# Side-chain swaps in a minibinder against an *Anaerovibrio slackiae* protein

The target is a nucleotidyltransferase domain-containing protein from *Anaerovibrio slackiae*.

Target sequence: MPDYRSIMDKYIYKLQEIYGSKMKAVILYGSYARGDYTAESDIDIMLLVDMPDKEISKLFAKTSDMTYDFNFDNHIDISLIVKDINQFYKWVMVHPFYQNVQKEGVVLYGAA

Starting binder: MSDMMLVIIKYAIRLLKMLLKKYKDDKDAVEVVKKLLKAFKEFKKKQLDDVEILYNGVEKIKKKAPKTSNVKRVIKAARIAVKQMAAAQLN

The two are predicted to dock like this:
Amino acid sequence: MPDYRSIMDKYIYKLQEIYGSKMKAVILYGSYARGDYTAESDIDIMLLVDMPDKEISKLFAKTSDMTYDFNFDNHIDISLIVKDINQFYKWVMVHPFYQNVQKEGVVLYGAA
Amino acid sequence: MSDMMLVIIKYAIRLLKMLLKKYKDDKDAVEVVKKLLKAFKEFKKKQLDDVEILYNGVEKIKKKAPKTSNVKRVIKAARIAVKQMAAAQLN
Repeated sequence: MPDYRSIMDKYIYKLQEIYGSKMKAVILYGSYARGDYTAESDIDIMLLVDMPDKEISKLFAKTSDMTYDFNFDNHIDISLIVKDINQFYKWVMVHPFYQNVQKEGVVLYGAA
Repeated sequence: MSDMMLVIIKYAIRLLKMLLKKYKDDKDAVEVVKKLLKAFKEFKKKQLDDVEILYNGVEKIKKKAPKTSNVKRVIKAARIAVKQMAAAQLN
């Protein structure tokens, strides 16, 4: 996904403005990560944050409003999922969806 | 229905209502948004937890809908919400 890296960096910056130090990873998955996307494909992004679901839900509207505006302004179709990083790693060994994200995913951002 | 699923579907209904206004002069888009709103509102009202029901409803609406640019964008917004609800059920 070389042509979108500059746009993705800007999106990651906007996510960082919302989540701050709680932002732990941004992972590209799905057809863009596999390389089999079409013109109709979403850009599938998983944001892993160090916060419980209750706190994620409080930020859902703000994150979704930002993503909608970003998609509109840049003519792209980002599909964002925000997950508690602790839940991701708790279930990744048994849940096929998380296994696929870990297996095929391309890390766009990782906190130390 | 989990608390996170409820947050997602409330947002999706609000977004669909906004799209209804945005595309008010596009008869095909308005018809599709109204069908999507009915499906999402019924899923929320019945407090369903089987996201496959909503996915199948969106796919039925897509199959019968014109393939115009605005209709595709409306359906894509609904599909993103379904993906988010499915991911919210993972524990």

All structures and outcomes here come from calculation, and none from experiment.

## 1. Positions 11 and 83

The first mutant swaps Y to A at position 11 and K to E at position 83. Binder Y11 lies against target F60, A61 and S64 and hydrogen-bonds to S64 and D65, while binder K83 forms salt bridges with target D42 and D44. Set against the start, this mutant is a far weaker predicted binder. Its placement is too uncertain to assign contacts, but losing the ring and facing acid with acid could both hurt. The start remains the working design, which only improvements replace.

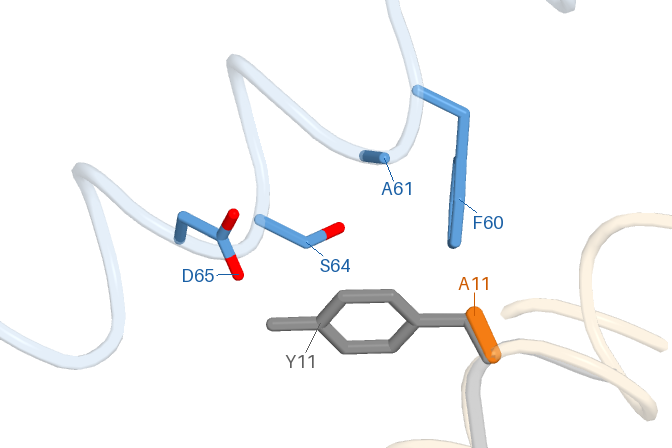
Y to A at position 11, overlaid on the earlier pose, with the old side chain gray, the new orange, and target F60, A61, S64 and D65 blue. Dashes in these pictures mark polar contacts in a single prediction; the text goes by what most predictions agree on, which may be fewer bonds.

## 2. Positions 72 and 84

The swaps are K to R at position 72, which grazes target E40, and Q to K at position 84, which meets target F60 and hydrogen-bonds to the L80 backbone. Calculations indicate that they strongly disfavor complex formation. Binder R72 gains a salt bridge to target E40, but K84 loses the backbone bond, and its charge may be unwelcome beside a nonpolar patch.

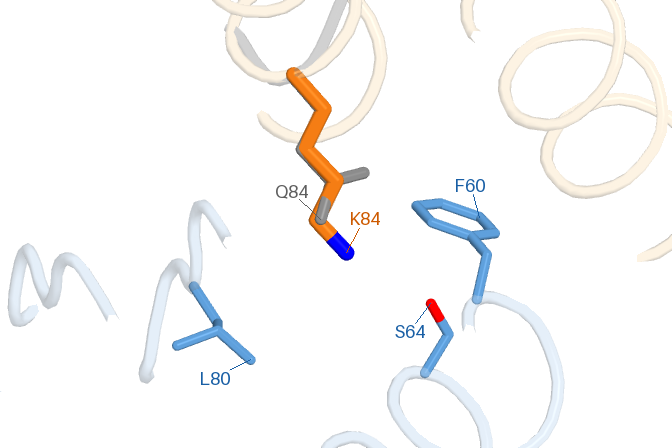
Q to K at position 84, with target F60, S64 and L80.

## 3. Positions 72 and 87

This mutant changes K to E at position 72, near target E40, and A to N at position 87, which touches target I81 and bonds through its backbone to target K83. In predicted binding, it is a step backward. Binder N87 keeps those contacts and adds a hydrogen bond, while E72 finds no lasting partner. Repulsion from target E40 or partial burial of the amide could be responsible.

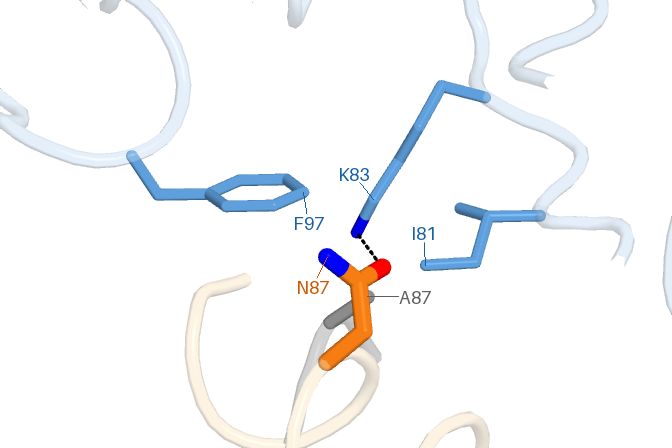
A to N at position 87, with target I81, K83 and F97.

## 4. Positions 55 and 81

Here Y to H at position 55 accompanies A to L at position 81. Neither original residue consistently touches the target. The predicted call is enhanced binding, and both swaps enter the working design. The new residues make no steady contact either, so direct interactions do not explain the gain. The helices may settle differently: binder K22 and R73 now meet target F72, while binder M18 leaves target Y68.

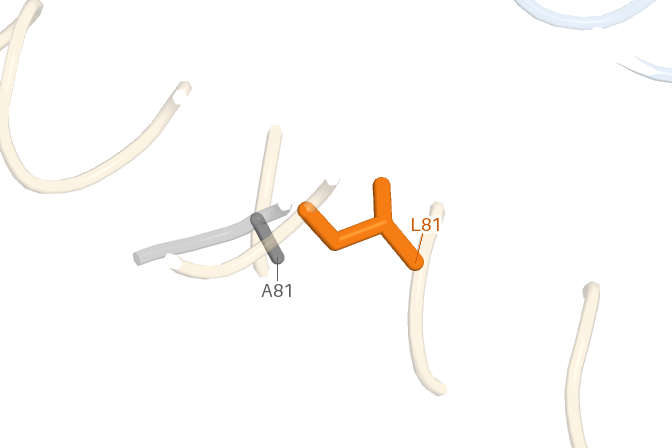
A to L at position 81, with no target residue near enough to draw.

## 5. Positions 15 and 91

The swaps are L to K at position 15, which rests on target Y68, and N to D at position 91, which hydrogen-bonds to target K83. The binding outlook is likely positive, and both are carried forward. Binder K15 still rests on that ring. Binder D91 forms a salt bridge with target K83 and a hydrogen bond with target Y98. These may outweigh its proximity to acidic target D53 and a lost bridge between binder R14 and target D65.

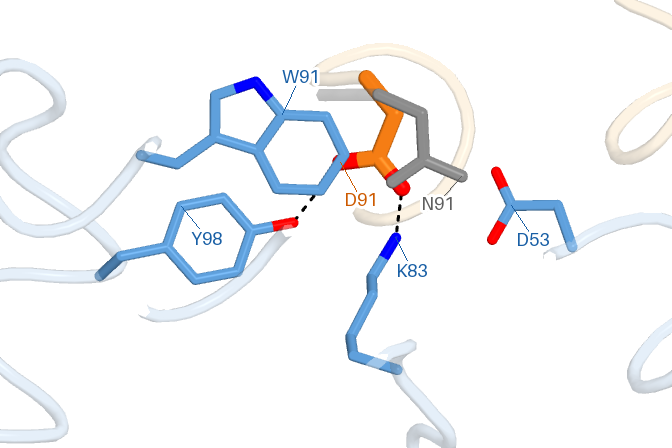
N to D at position 91, with target D53, K83, W91 and Y98.

## 6. Positions 7 and 8

V to S at position 7 and I to V at position 8 alter residues seated on target F60. The expected effect on affinity is severely detrimental. Binder V8 still reaches the ring, but S7 only skims it, and binder M4 loses target I56. Smaller, more polar side chains probably cover this hydrophobic surface poorly.

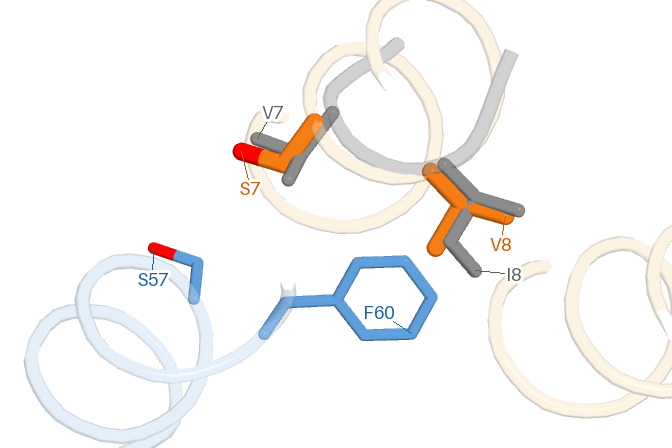
V to S at position 7 and I to V at position 8, with target S57 and F60.

## 7. Positions 22 and 80

This mutant carries K to E at position 22, which brushes target Y68 and F72, and I to L at position 80, which leans on target S79. It is a weaker predicted binder than the working design. Binder L80 keeps its partner, E22 brushes only target Y68, and binder K76 loses its bond to the target E40 backbone. These small shifts leave the cause unclear.

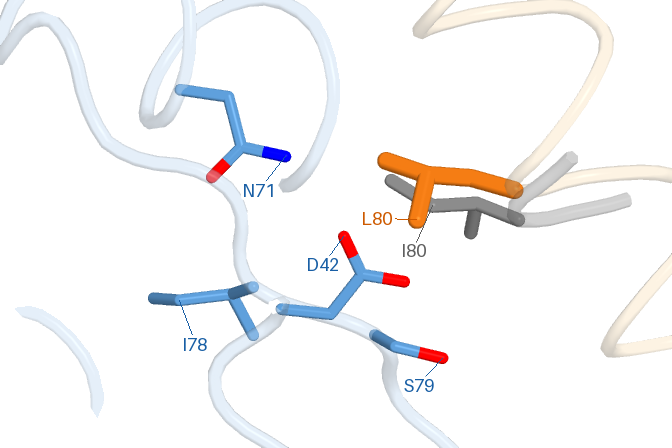
I to L at position 80, with target D42, N71, I78 and S79.

## 8. Positions 73 and 83

The swaps are R to D at position 73, which contacts target F72, and K to I at position 83, the partner of target D42 and D44. By calculation, complex formation is heavily disfavored. Binder D73 retains target F72 and hydrogen-bonds to Y68, but I83 hardly reaches the target. The missing salt bridges are the likelier cause.

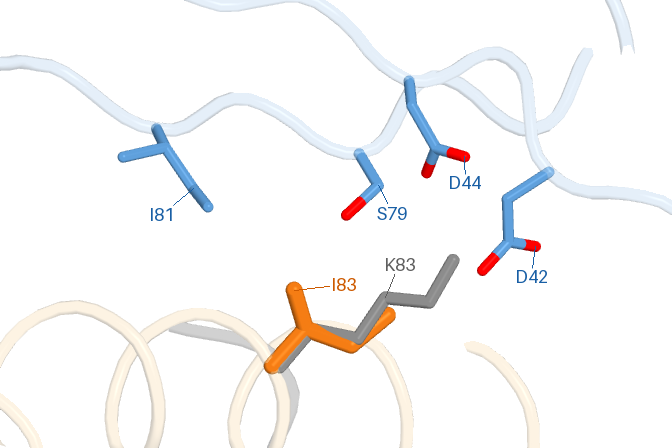
K to I at position 83, with target D42, D44, S79 and I81.

## 9. Positions 77 and 90

A to M at position 77 and L to S at position 90 replace residues touching target Y68 and F97, respectively. In modelled binding, this is neither a gain nor a loss, and the swaps are not kept. Binder M77 holds its contact, while S90 trades packing for a backbone hydrogen bond to target H95. These sites may be tolerant, or the effects may cancel.

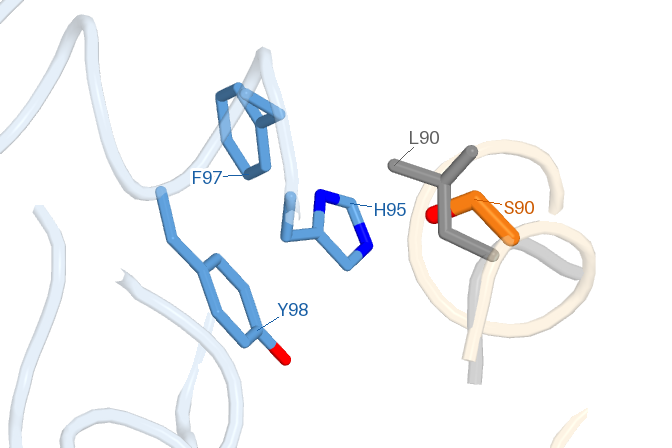
L to S at position 90, with target H95, F97 and Y98.

## 10. Positions 14 and 84

This mutant pairs R to K at position 14, which grazes target A61, with Q to R at position 84, which engages target F60 and the L80 backbone. The prediction is sharply reduced binding. Binder K14 has no stable contact, while R84 keeps the backbone bond and adds packing against target L80 and I81. The contacts do not explain the drop, though positive charge may again suit this site poorly.

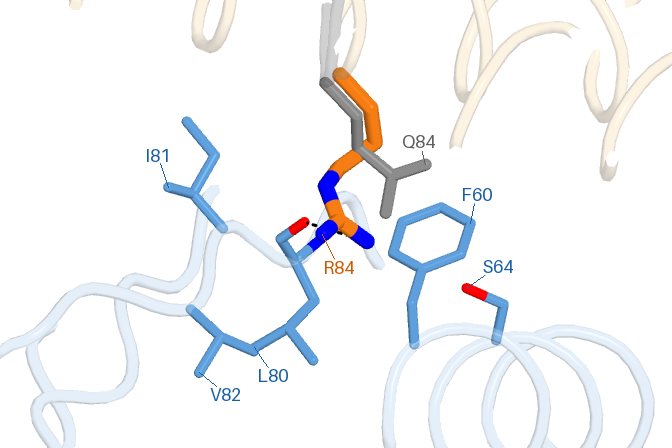
Q to R at position 84, with target F60, S64, L80, I81 and V82.

## 11. Positions 7 and 8

The swaps are V to A at position 7 and I to G at position 8, both against target F60. The computed binding outlook is strongly negative. Binder A7 still meets the ring, G8 scarcely does, and binder K76 loses its bonds to target E40 and D42. Glycine likely thins the hydrophobic cover and may loosen the helix.

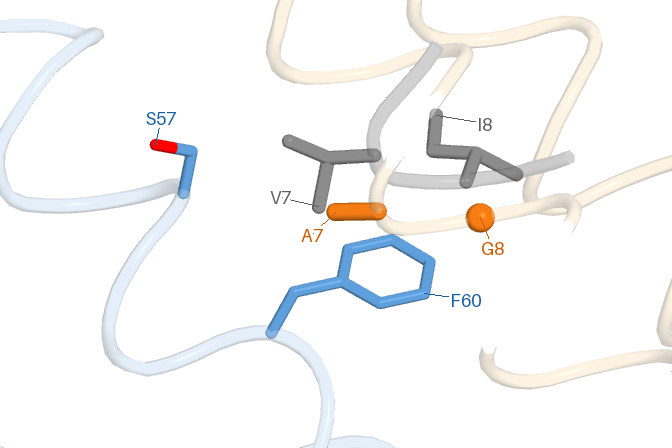
V to A at position 7 and I to G at position 8, with target S57 and F60.

## 12. Positions 83 and 91

Here K to Q at position 83 joins D to M at position 91. The lysine pairs with target D42 and D44, the aspartate with target K83 and Y98. The predicted effect on affinity is highly detrimental. Binder Q83 hydrogen-bonds to target Y29, D44 and S79, while binder M91 makes only glancing contacts. Neutral replacements apparently cannot make up for the lost salt bridges.

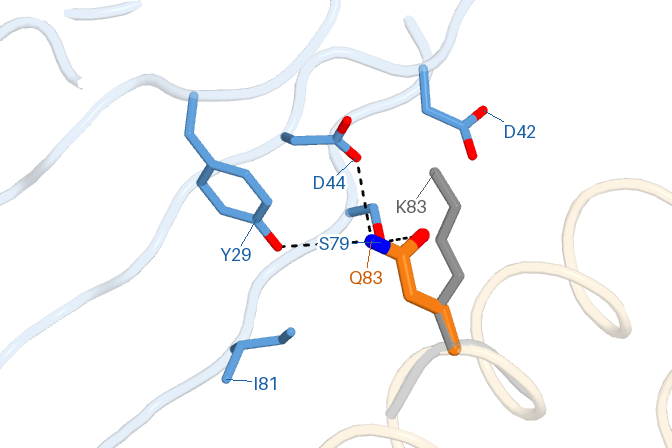
K to Q at position 83, with target Y29, D42, D44, S79 and I81.

## 13. Positions 15 and 83

The swaps are K to F at position 15, on target Y68, and K to L at position 83, bridged to target D42 and D44. Beside the working design, this is a much weaker modelled binder. Binder F15 preserves the ring contact, but L83 merely skims target S79 and I81. Leaving the target's acids unpaired again seems costly.

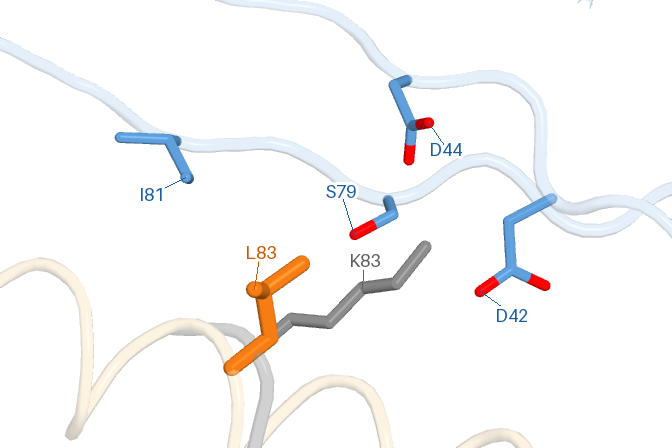
K to L at position 83, with target D42, D44, S79 and I81.

## 14. Positions 73 and 91

This mutant changes R to Y at position 73, against target F72, and D to S at position 91, bonded to target K83 and Y98. Calculations indicate that the pair disfavors complex formation. Binder Y73 keeps its partner, but S91 only brushes target W91. The loss of salt bridges, here and between binder K76 and target D42, may explain the decline.

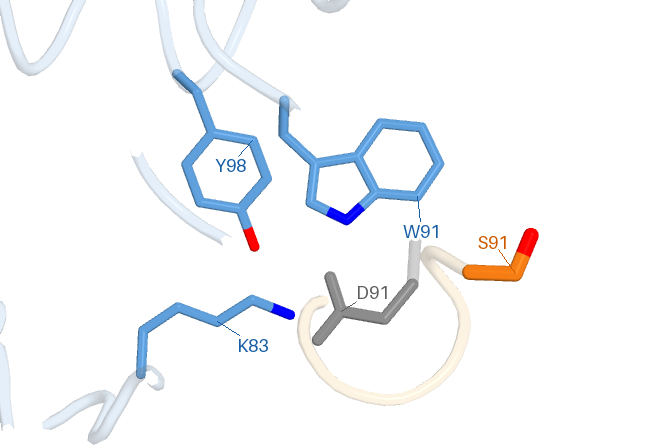
D to S at position 91, with target K83, W91 and Y98.

## 15. Positions 8 and 91

The swaps are I to G at position 8, on target F60, and D to N at position 91, bonded to target K83 and Y98. For predicted binding, they are a long step backward. No reliable bound arrangement emerges, so new contacts are unknown. Removing hydrophobic bulk and neutralizing the acid could both contribute.

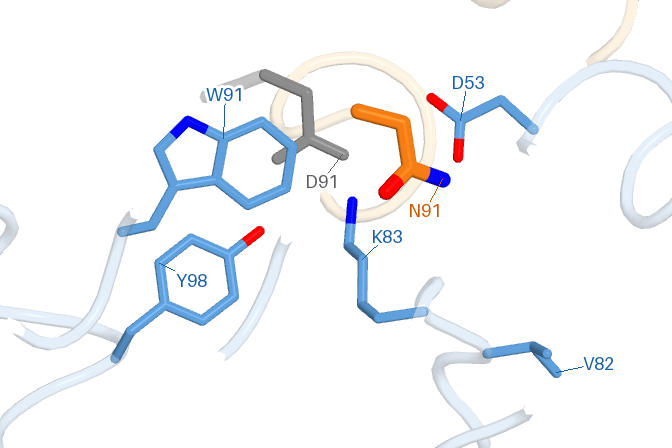
D to N at position 91, overlaid on the earlier pose, with target D53, K83, W91 and Y98.

## 16. Positions 8 and 22

This mutant combines I to Y at position 8, on target F60, with K to L at position 22, lightly touching target Y68 and F72. The computed call is greatly reduced binding. Binder Y8 still meets target F60 and binder L22 stays peripheral, but binder Q84 exchanges its bond to the target L80 backbone for one to S64. The bulkier ring may disturb the fit nearby.

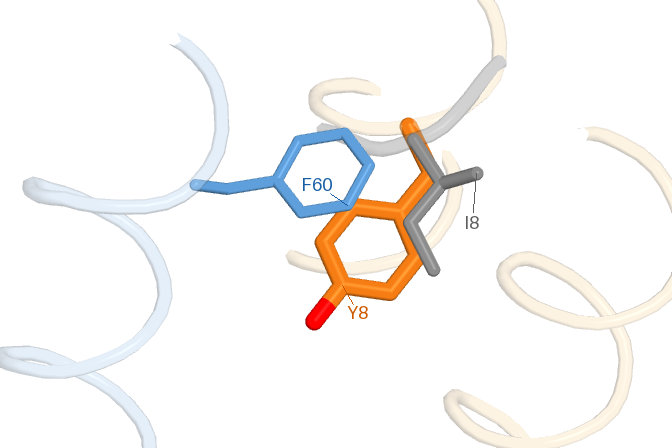
I to Y at position 8, with target F60.

## 17. Positions 4 and 7

The swaps are M to F at position 4, against target I56 and S57, and V to A at position 7, against target F60. The binding outlook is likely negative. Binder F4 extends to target D53 and F60, while binder A7 almost loses contact. The larger ring perhaps cannot compensate for the missing valine.

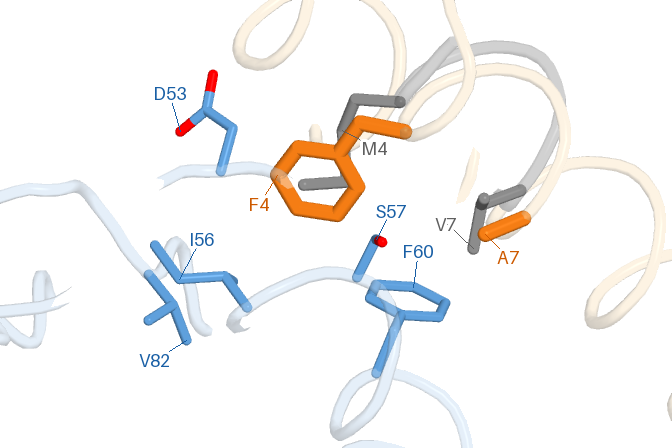
M to F at position 4 and V to A at position 7, with target D53, I56, S57 and F60.

## The resulting design and the target's preferences

The best design, predicted to bind better than the start, carries L to K at position 15, Y to H at position 55, A to L at position 81 and N to D at position 91.

Final binder: MSDMMLVIIKYAIRKLKMLLKKYKDDKDAVEVVKKLLKAFKEFKKKQLDDVEILHNGVEKIKKKAPKTSNVKRVIKAARILVKQMAAAQLD

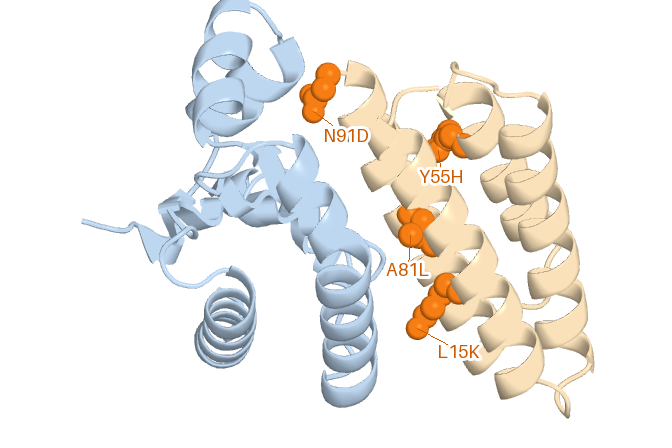
The final complex, with the target pale blue, the binder pale orange and the changed side chains as orange spheres.

The binder's first and fourth helices carry most of the modelled interface. Because swaps come in pairs, preferences at single positions remain inferences. The predictions favor branched, medium-sized hydrophobic residues, binder V7 and I8, over target F60, with binder Y11 alongside to pack and hydrogen-bond to target D65. They favor neutral binder Q84 at the target L80 backbone, and complementary charges: binder K83 against target D42 and D44, and binder D91 against target K83. Binder H55 and L81 help as a pair without steady target contact.

The predictions argue against shrinking positions 7 and 8, placing tyrosine at 8, removing the charge at 83 or 91, and adding positive charge at 84, even when a mutant gains other contacts.